# Binder edits along a helical face of an LprI domain protein

Target sequence: MKTLLALLLLPAGFALAQATPEPAAPASPDPAKPLATRAEYSACLDKAEALQANRKALEVRRAAYDEGIATLQADMTAHADAGNSIDDSKKGRLASYNARGAELNGRRIRLASDATQLGKDLEDHNRRSNELKTQCGGMKVSPEDRDAVQAERAKKK

Starting binder sequence: MNIIQFLFLLPLLKYIISSDDEEEVKEVAKKFAEANDDDDEAKEMLEDAINIKFKFKKDDDDDDFFD

This is the structural model for those sequences.
Amino acid sequence: MKTLLALLLLPAGFALAQATPEPAAPASPDPAKPLATRAEYSACLDKAEALQANRKALEVRRAAYDEGIATLQADMTAHADAGNSIDDSKKGRLASYNARGAELNGRRIRLASDATQLGKDLEDHNRRSNELKTQCGGMKVSPEDRDAVQAERAKKK
Amino acid sequence: MNIIQFLFLLPLLKYIISSDDEEEVKEVAKKFAEANDDDDEAKEMLEDAINIKFKFKKDDDDDDFFD
């Protein structure tokens, strides 16, 4: 989350204002954005992978939250229905009913805490995604650097 | 919030996680919050559920960084 890579985002103009001496290429009529360095391209690919992994982890947590809501609703409904038939002439039934109620309340508290944290982590993810689009969107890199970086990444897979 | 109040909140939470209509959901949650003005925990749970459902964007944003 708080990766030092935000500092490596580099100023918005880091690649735009810097013109390396480009060989006099035959008449390119399109003024292109300056090429990114190999290191900049590689860092952007790494950040994109981390965002994909983070999104997948968040999807798992959202599914767990959705399941927690559904399960808690079913269990609390069943608990309420059981309360309609409690006969206080049997002292153990009331105690068990109350113990179950306390257990369900604990699940409510954990579910609420998990939801708050998941919401914060989603906001962080969306912020990181937008930052990456700003830093890396539309990035151009030389074919040589693209091929080298992709070859390096393929060896890690 | 007591357990009875939470029992009524749960169907609303389930509605929120199942809905695709963000504006409708926000309006229903607002009406619940107005009716339960003194229950900050319920309001927070509703806000969290809405955020989880609707701030979880489609993944196409993550796929197109390098167009």

## The site

The target was the lysozyme inhibitor LprI N-terminal domain-containing protein of Betaproteobacteria bacterium GR16-43, and the binder was a 67-residue minibinder. All structures and binding effects described here were predicted by computation; none was measured in a laboratory.

In the starting model, binder helix 1 lay on target I69, L72 and M76. Helix 3 ran past target A112, A115 and L122 toward R55, and the binder's tail reached target L45, L132 and C136. Each design was compared with the baseline, the best binder up to that point.

## Helices 1 and 3

D37->G/N51->K, compared with the starting binder, was predicted to enhance affinity for the target. Binder position 37 lay in a loop and made no lasting contact as either residue. N51 in helix 3 had only grazed target L122 and E123, whereas the longer, positively charged lysine packed against target G119 and formed a salt bridge with E123. That pairing was a plausible source of the gain, although the edits were not separated. Both entered the baseline.

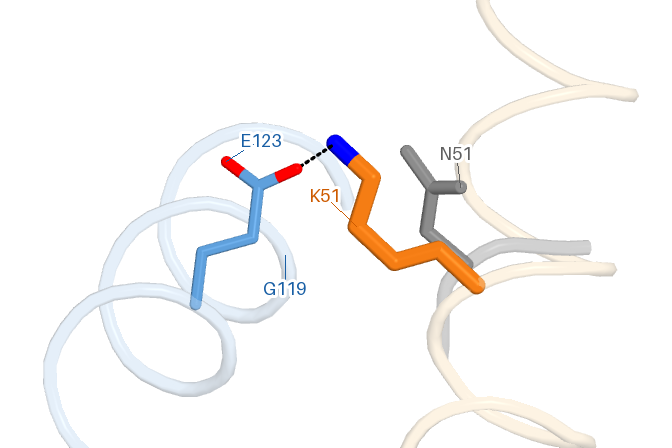
N51->K beside target G119 and E123, with the old side chain in gray, the new one in orange and target residues in blue. Each close-up shows one of several predicted models, with close polar atoms joined by dashes; the text counts only contacts that most of the models share.

L13->Q/E41->V in the binder produced far looser predicted binding than the baseline. L13 had rested on target I69, and E41 had formed a salt bridge with target R108. Glutamine put a polar group at a nonpolar contact and valine removed a charge, so either could have been responsible. The model gave no reliable placement of the binder from which to judge, and the pair was discarded.

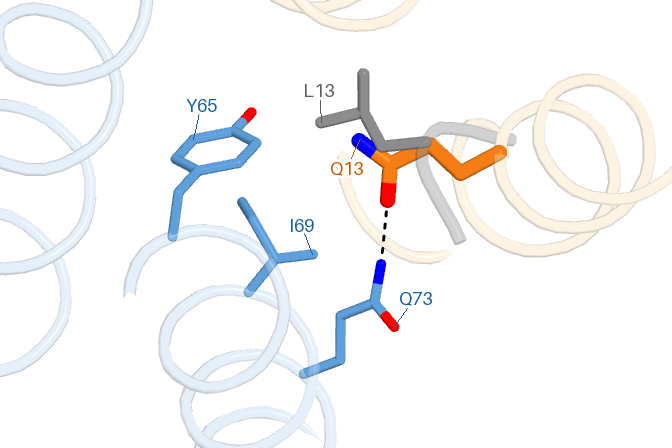
L13->Q with target Y65, I69 and Q73.

With L13->F/K55->Y/D59->V installed, the binder was predicted to be far inferior. Binder F13 still touched target I69, but Y55 lay against target E123 and lacked the backbone hydrogen bond that K55 had made with target N126. V59 gave up a salt bridge with target R55 while packing on R55 and H125. Binder L10 and I17 also lost packing on target L72 and I69, respectively, suggesting a less well seated helix 1. None of the edits was retained.

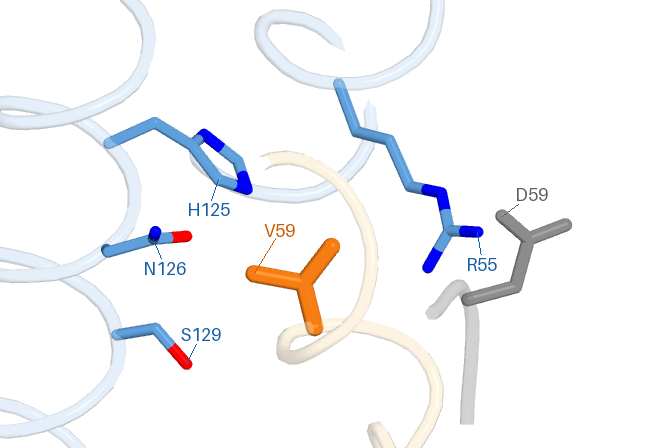
D59->V with target R55, H125, N126 and S129, the old binder superimposed on the new pose.

I3->M/K57->L was expected to preserve the baseline's affinity. Binder M3 kept the contacts with target M76 and N105 and added L104. L57 removed a positive charge from near target K133 and packed on target R55, L58, L122 and H125. However, binder D62 lost its hydrogen bonds to target H125 and S129, which may have offset the new packing. The baseline stood.

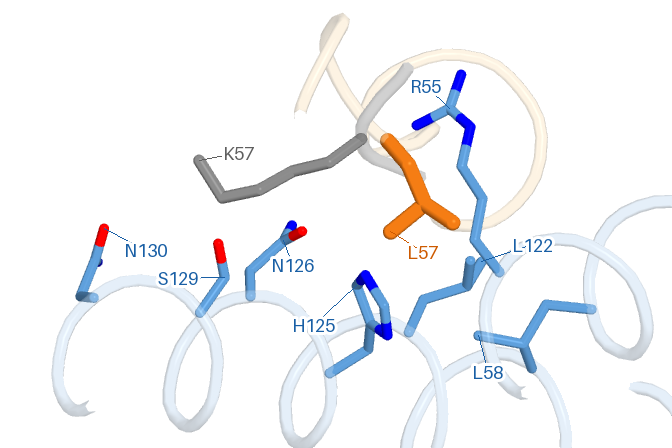
K57->L among target R55, L58, L122, H125 and N126.

I17->Y produced much weaker modelled binding and was rejected. In helix 1, the isoleucine had packed against both D66 and I69 of the target, while tyrosine kept only D66. Binder L10 also came away from target L72 and M76. The large ring probably fitted poorly where a compact aliphatic side chain had sat, disturbing packing further along the helix.

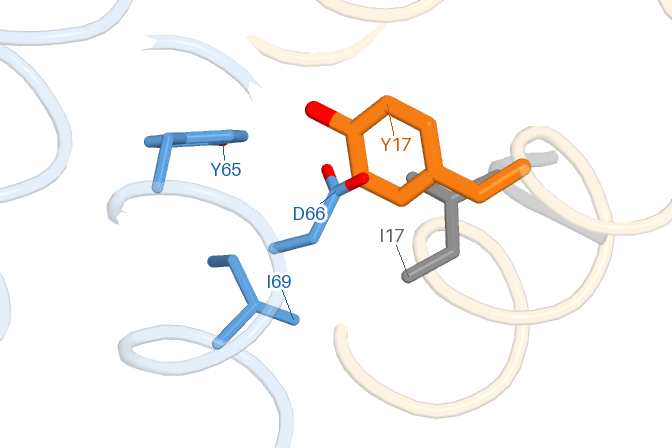
I17->Y with target Y65, D66 and I69.

## The tail and the region around target R55 and R62

With M1->Q/F65->V installed, the binder was predicted to be inferior to the baseline. Binder M1 had only brushed target R108, and Q1 made no persistent contact. In the tail, F65 had spanned target A48, L51, L132 and K133, whereas valine reached only L132 and C136. Reduced coverage of this largely nonpolar patch seemed the likelier cause, and the edits were dropped.

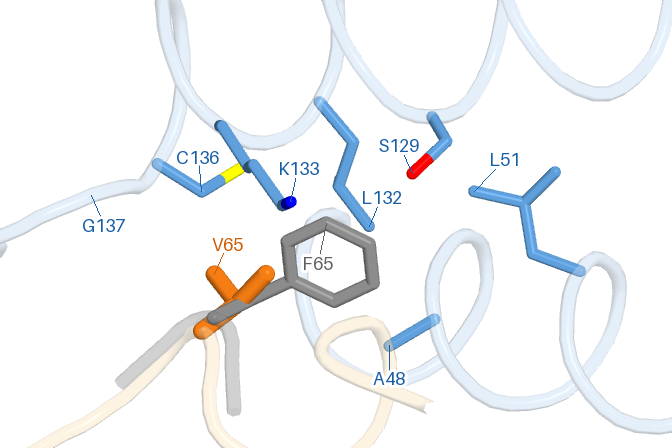
F65->V with target A48, L51, L132, K133 and C136.

K14->Q/D61->E/D62->N was predicted to leave affinity about the same. The contact of binder position 14 moved from target Q73 to A70, and position 61 remained at the fringe of target K133. Binder D62 had formed a salt bridge with target R55 and hydrogen bonds with H125 and S129, but the neutral asparagine merely grazed S129. The contacts did not explain why this loss cost so little. The baseline was unchanged.

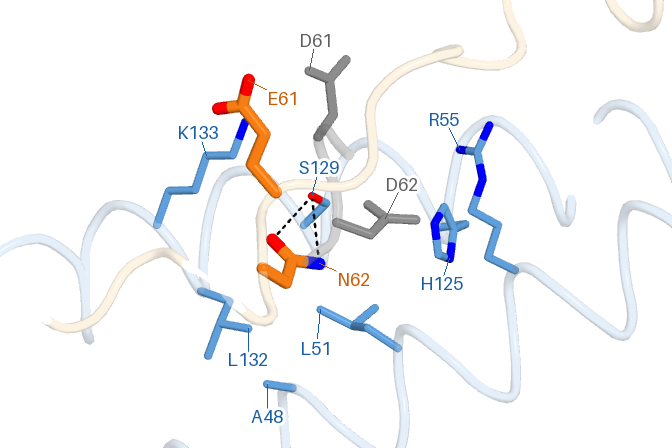
D62->N and D61->E near target R55, H125, S129 and K133.

D59->M gave computed binding equivalent to the baseline. The binder's aspartate had paired with target R55 but also sat near the like-charged target E59. Methionine removed both the attraction and the repulsion, packed on target R55, L58 and H125, and made a backbone hydrogen bond with R55. Binder I3, L10 and I52 each lost some packing, so gains and losses may have cancelled. The edit was not adopted.

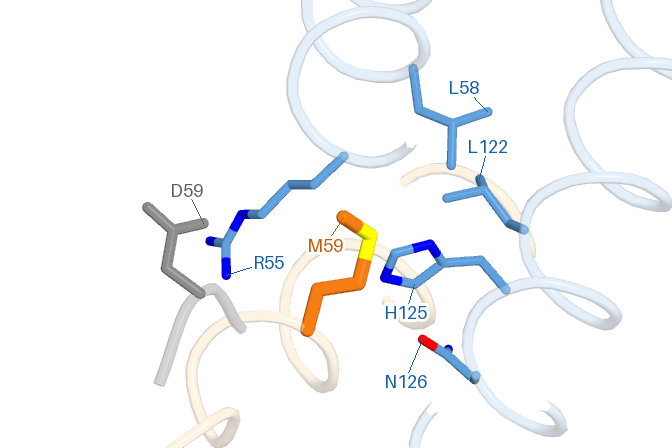
D59->M with target R55, L58, L122 and H125, the old binder overlaid on the new pose.

With K53->Q installed, the binder was predicted to be superior. K53 in helix 3 had scarcely touched target R62, a residue of the same charge. The neutral glutamine formed a hydrogen bond with that arginine, and the backbone of binder I17 gained one too. Replacing a cation with a hydrogen-bond acceptor apparently outweighed some lost packing at binder I3, L10 and D59. This design became the baseline.

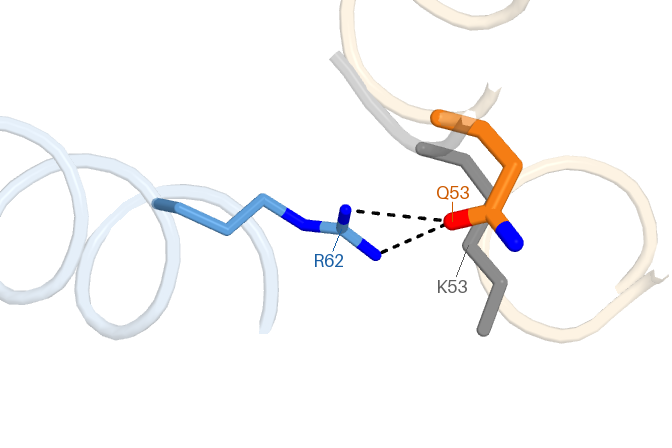
K53->Q beside target R62.

F6->L/I17->K/K55->A was predicted to reduce affinity sharply. Binder L6 kept target M76 and R108 but no longer reached L72. K17 retained only target D66, losing the packing on Y65 and I69 and the backbone bond to R62. A55 touched target L122 but lacked the backbone bond to N126. As with tyrosine, position 17 had lost hold of target I69, though the blame could not be assigned to one edit. The set was discarded.

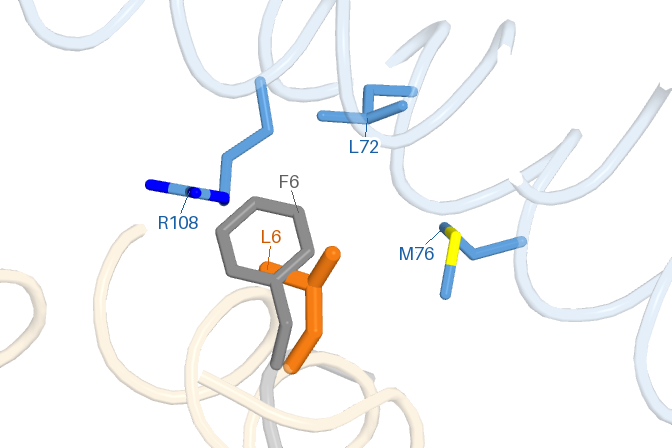
F6->L with target L72, M76 and R108.

## The binder's acidic stretch

D60->K produced essentially the same predicted binding as the baseline and was not kept. Binder D60, near the end of helix 3, had formed a salt bridge with target R55, while the lysine found no stable partner. Such a bridge may have contributed little because exposed charges are already well solvated.

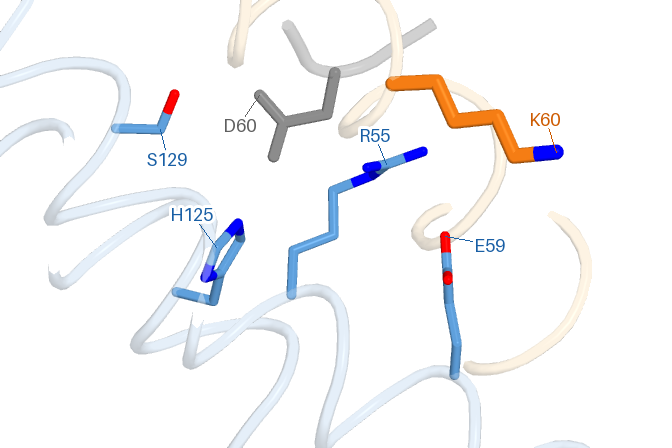
D60->K near target R55, E59, H125 and S129.

With D64->F installed, the binder was predicted to be an equivalent one. In the tail, D64 had made no lasting contact, and the phenylalanine packed only on target K133. A ring resting on a flexible lysine presumably buried too little surface to matter, and the baseline remained as it was.

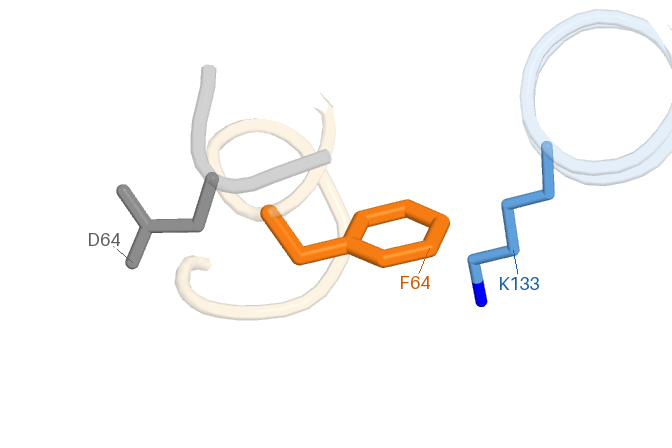
D64->F beside target K133.

D59->M/D60->K/D64->F was predicted to enhance affinity over the baseline. Binder M59 packed on target R55, L58, L122 and H125 and made a backbone hydrogen bond with R55. K60, although close to the like-charged target R55, formed a salt bridge with target E59. F64 now covered target L132, K133, C136 and G137, with a backbone bond to S129, while binder F65 gave up L132 and K133. Binder D63 also gained a hydrogen bond to target H125. Each edit had been neutral alone, so the benefit probably came from a joint rearrangement of this segment. All three were carried forward.

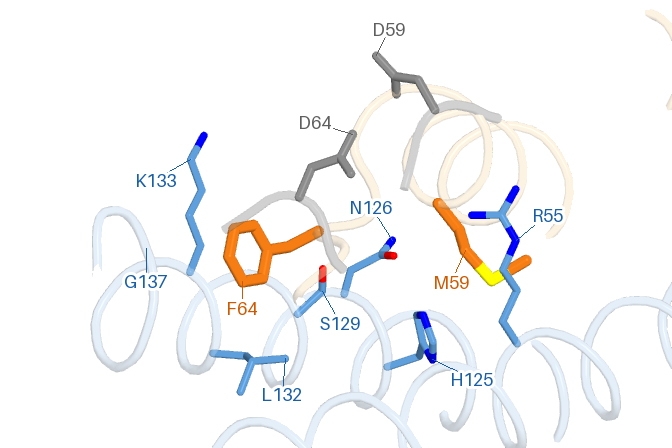
D59->M and D64->F with target R55, H125, S129, L132 and K133, the old binder superimposed on the new pose.

## The faces around target M76, I69 and A115

L7->I/E41->K/I52->V produced far looser modelled binding and was rejected. Binder I7 lost the contact that leucine had made with target M76. K41 replaced the salt bridge to target R108 with a like-charge encounter, and V52 kept target Y65 and A115 but lost R62, L118 and L122. The binder shifted on the target, and helix 1 lost further contacts. Charge repulsion and reduced packing were both credible causes.

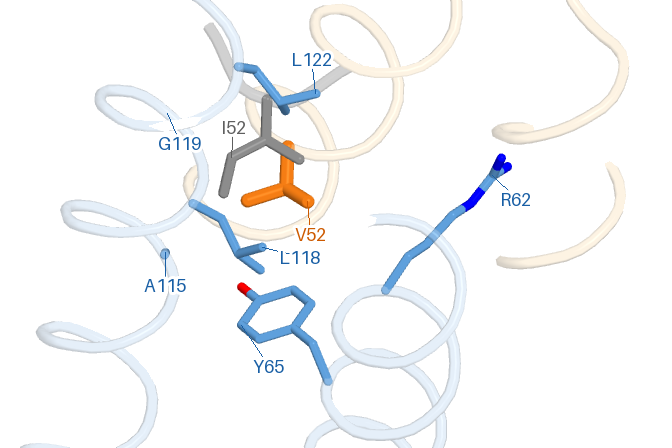
I52->V with target R62, Y65, A115, L118 and L122.

With F6->L/K14->R installed, the binder was predicted to match the baseline, which was retained. Binder L6 again fell short of target L72, but L10 gained packing on target M76. R14 preserved the lysine's contact with target I69 and its hydrogen bond to Q73, and added A70. Since leucine was tolerated at position 6 here, the earlier loss with F6->L more likely arose from I17->K or K55->A.

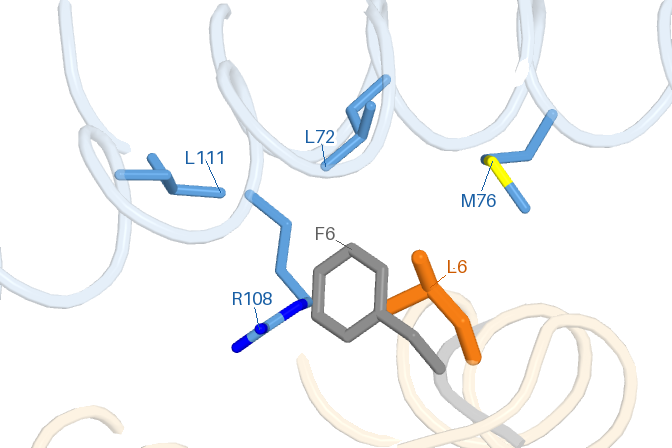
F6->L with target L72, M76, R108 and L111.

K14->L/D63->Q was expected to lower affinity greatly. Binder L14 could not hydrogen-bond to target Q73 and made no steady contact. D63 had formed a salt bridge with target R55 and hydrogen bonds with H125 and S129, whereas glutamine only skimmed target Q52. The pose changed, with helix 1 losing contacts on target L72 and M76 and meeting A6 and L10 near the target's N-terminus. Polar anchors had been removed from two distant regions at once, so neither could be singled out. The pair was dropped.

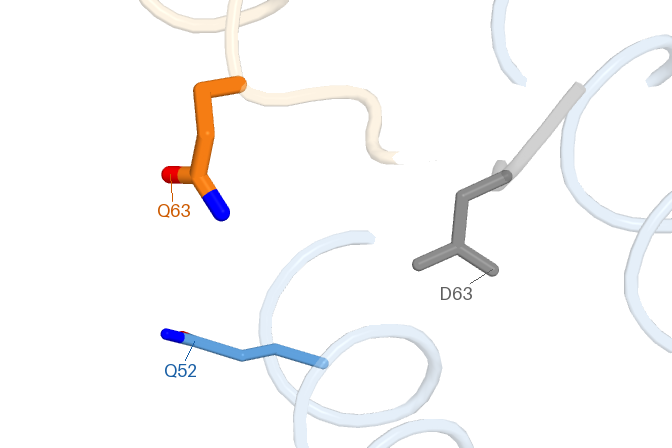
D63->Q near target Q52, the old binder overlaid on the new pose.

L13->F produced much weaker predicted binding and was not adopted. The ring touched more of the target than leucine had, adding Y65 and D66 to I69. Yet binder I3 and L7 both lost target M76, and F6 lost target R108. The extra bulk probably tilted helix 1 out of its seat, which could also account for the earlier design containing L13->F.

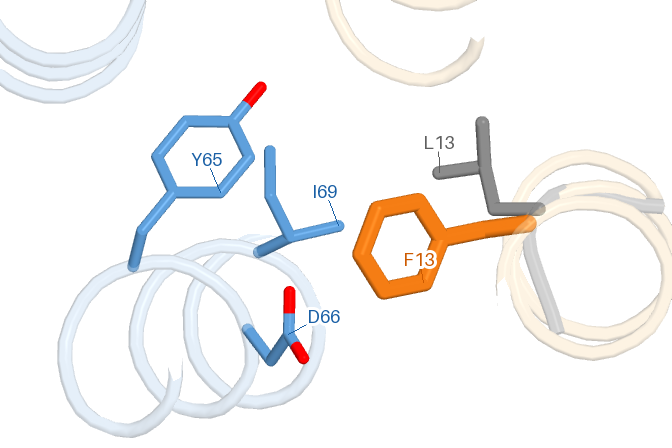
L13->F with target Y65, D66 and I69, the old binder superimposed on the new pose.

With L7->M/K51->Q/I52->V installed, the binder was predicted to be about equivalent, and the baseline was kept. Binder M7 held target M76 and reached A80. Q51 lost the contacts with target G119 and E123, and V52 packed on target Y65, A115 and L118 but not R62 or L122. Neither the salt bridge of binder K51 nor the full size of I52 was therefore indispensable here. By inference, L7->I or E41->K better explained the earlier loss involving I52->V.

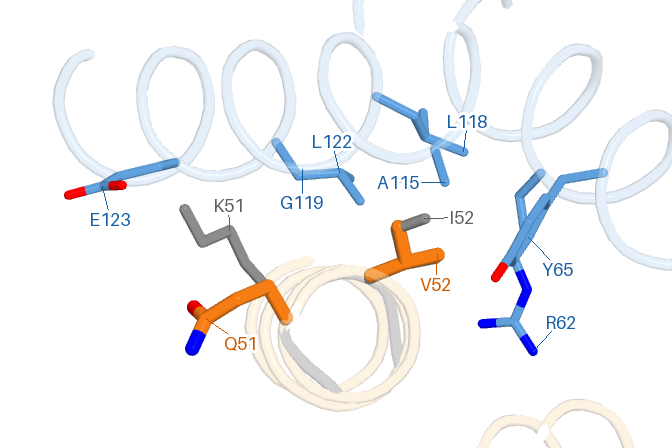
I52->V and K51->Q with target Y65, A115, L118, G119 and E123.

## The interface as a whole

The best design carried D37->G/N51->K/K53->Q/D59->M/D60->K/D64->F. It was predicted to bind far better than the starting binder, and its interface was modelled with confidence.

Final binder sequence: MNIIQFLFLLPLLKYIISSDDEEEVKEVAKKFAEANGDDDEAKEMLEDAIKIQFKFKKMKDDDFFFD

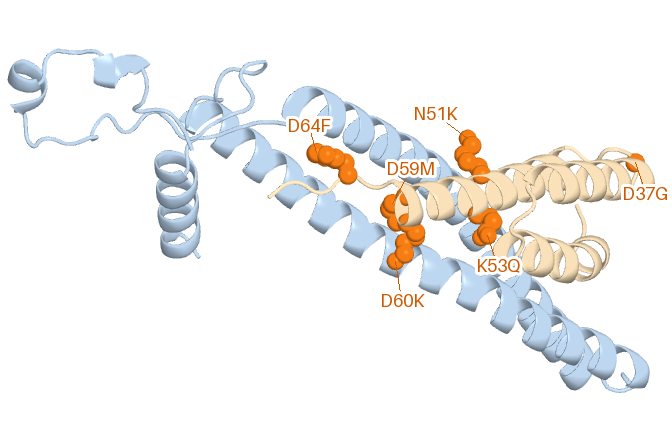
The whole final complex, with the target in pale blue, the binder in pale orange and side chains that differ from the start as orange spheres.

Against target I69, L72 and M76, the predictions favored a closely fitted nonpolar face on helix 1, built from binder I3, F6, L7, L10, L13 and I17. Positions 13 and 17 were best left as leucine and isoleucine, since an aromatic ring at either was strongly disfavored and polar replacements appeared only in much poorer designs. Leucine at 6 and methionine at 3 or 7 were tolerated alongside other edits.

Along helix 3, the models favored aliphatic packing from binder position 52 near target A115 and L118, with F56 against target L122. Around this packing, they favored complementary polar partners: glutamine rather than lysine at binder 53 for target R62 and, less certainly, glutamate at 41 for target R108 and lysine at 51 for target E123.

Toward the tail, the predictions favored binder M59, K60 and F64 as a set, with D63 facing target R55, H125 and S129. They also favored aromatic cover of the nonpolar surface around target L45, L132 and C136, supplied by binder F64 and F66. The changes to avoid were chiefly added bulk under helix 1 and, more tentatively, shrinking the tail's aromatic residues, placing a cation against target R108 or R62, or removing the polar anchors at binder 14 and 63 together.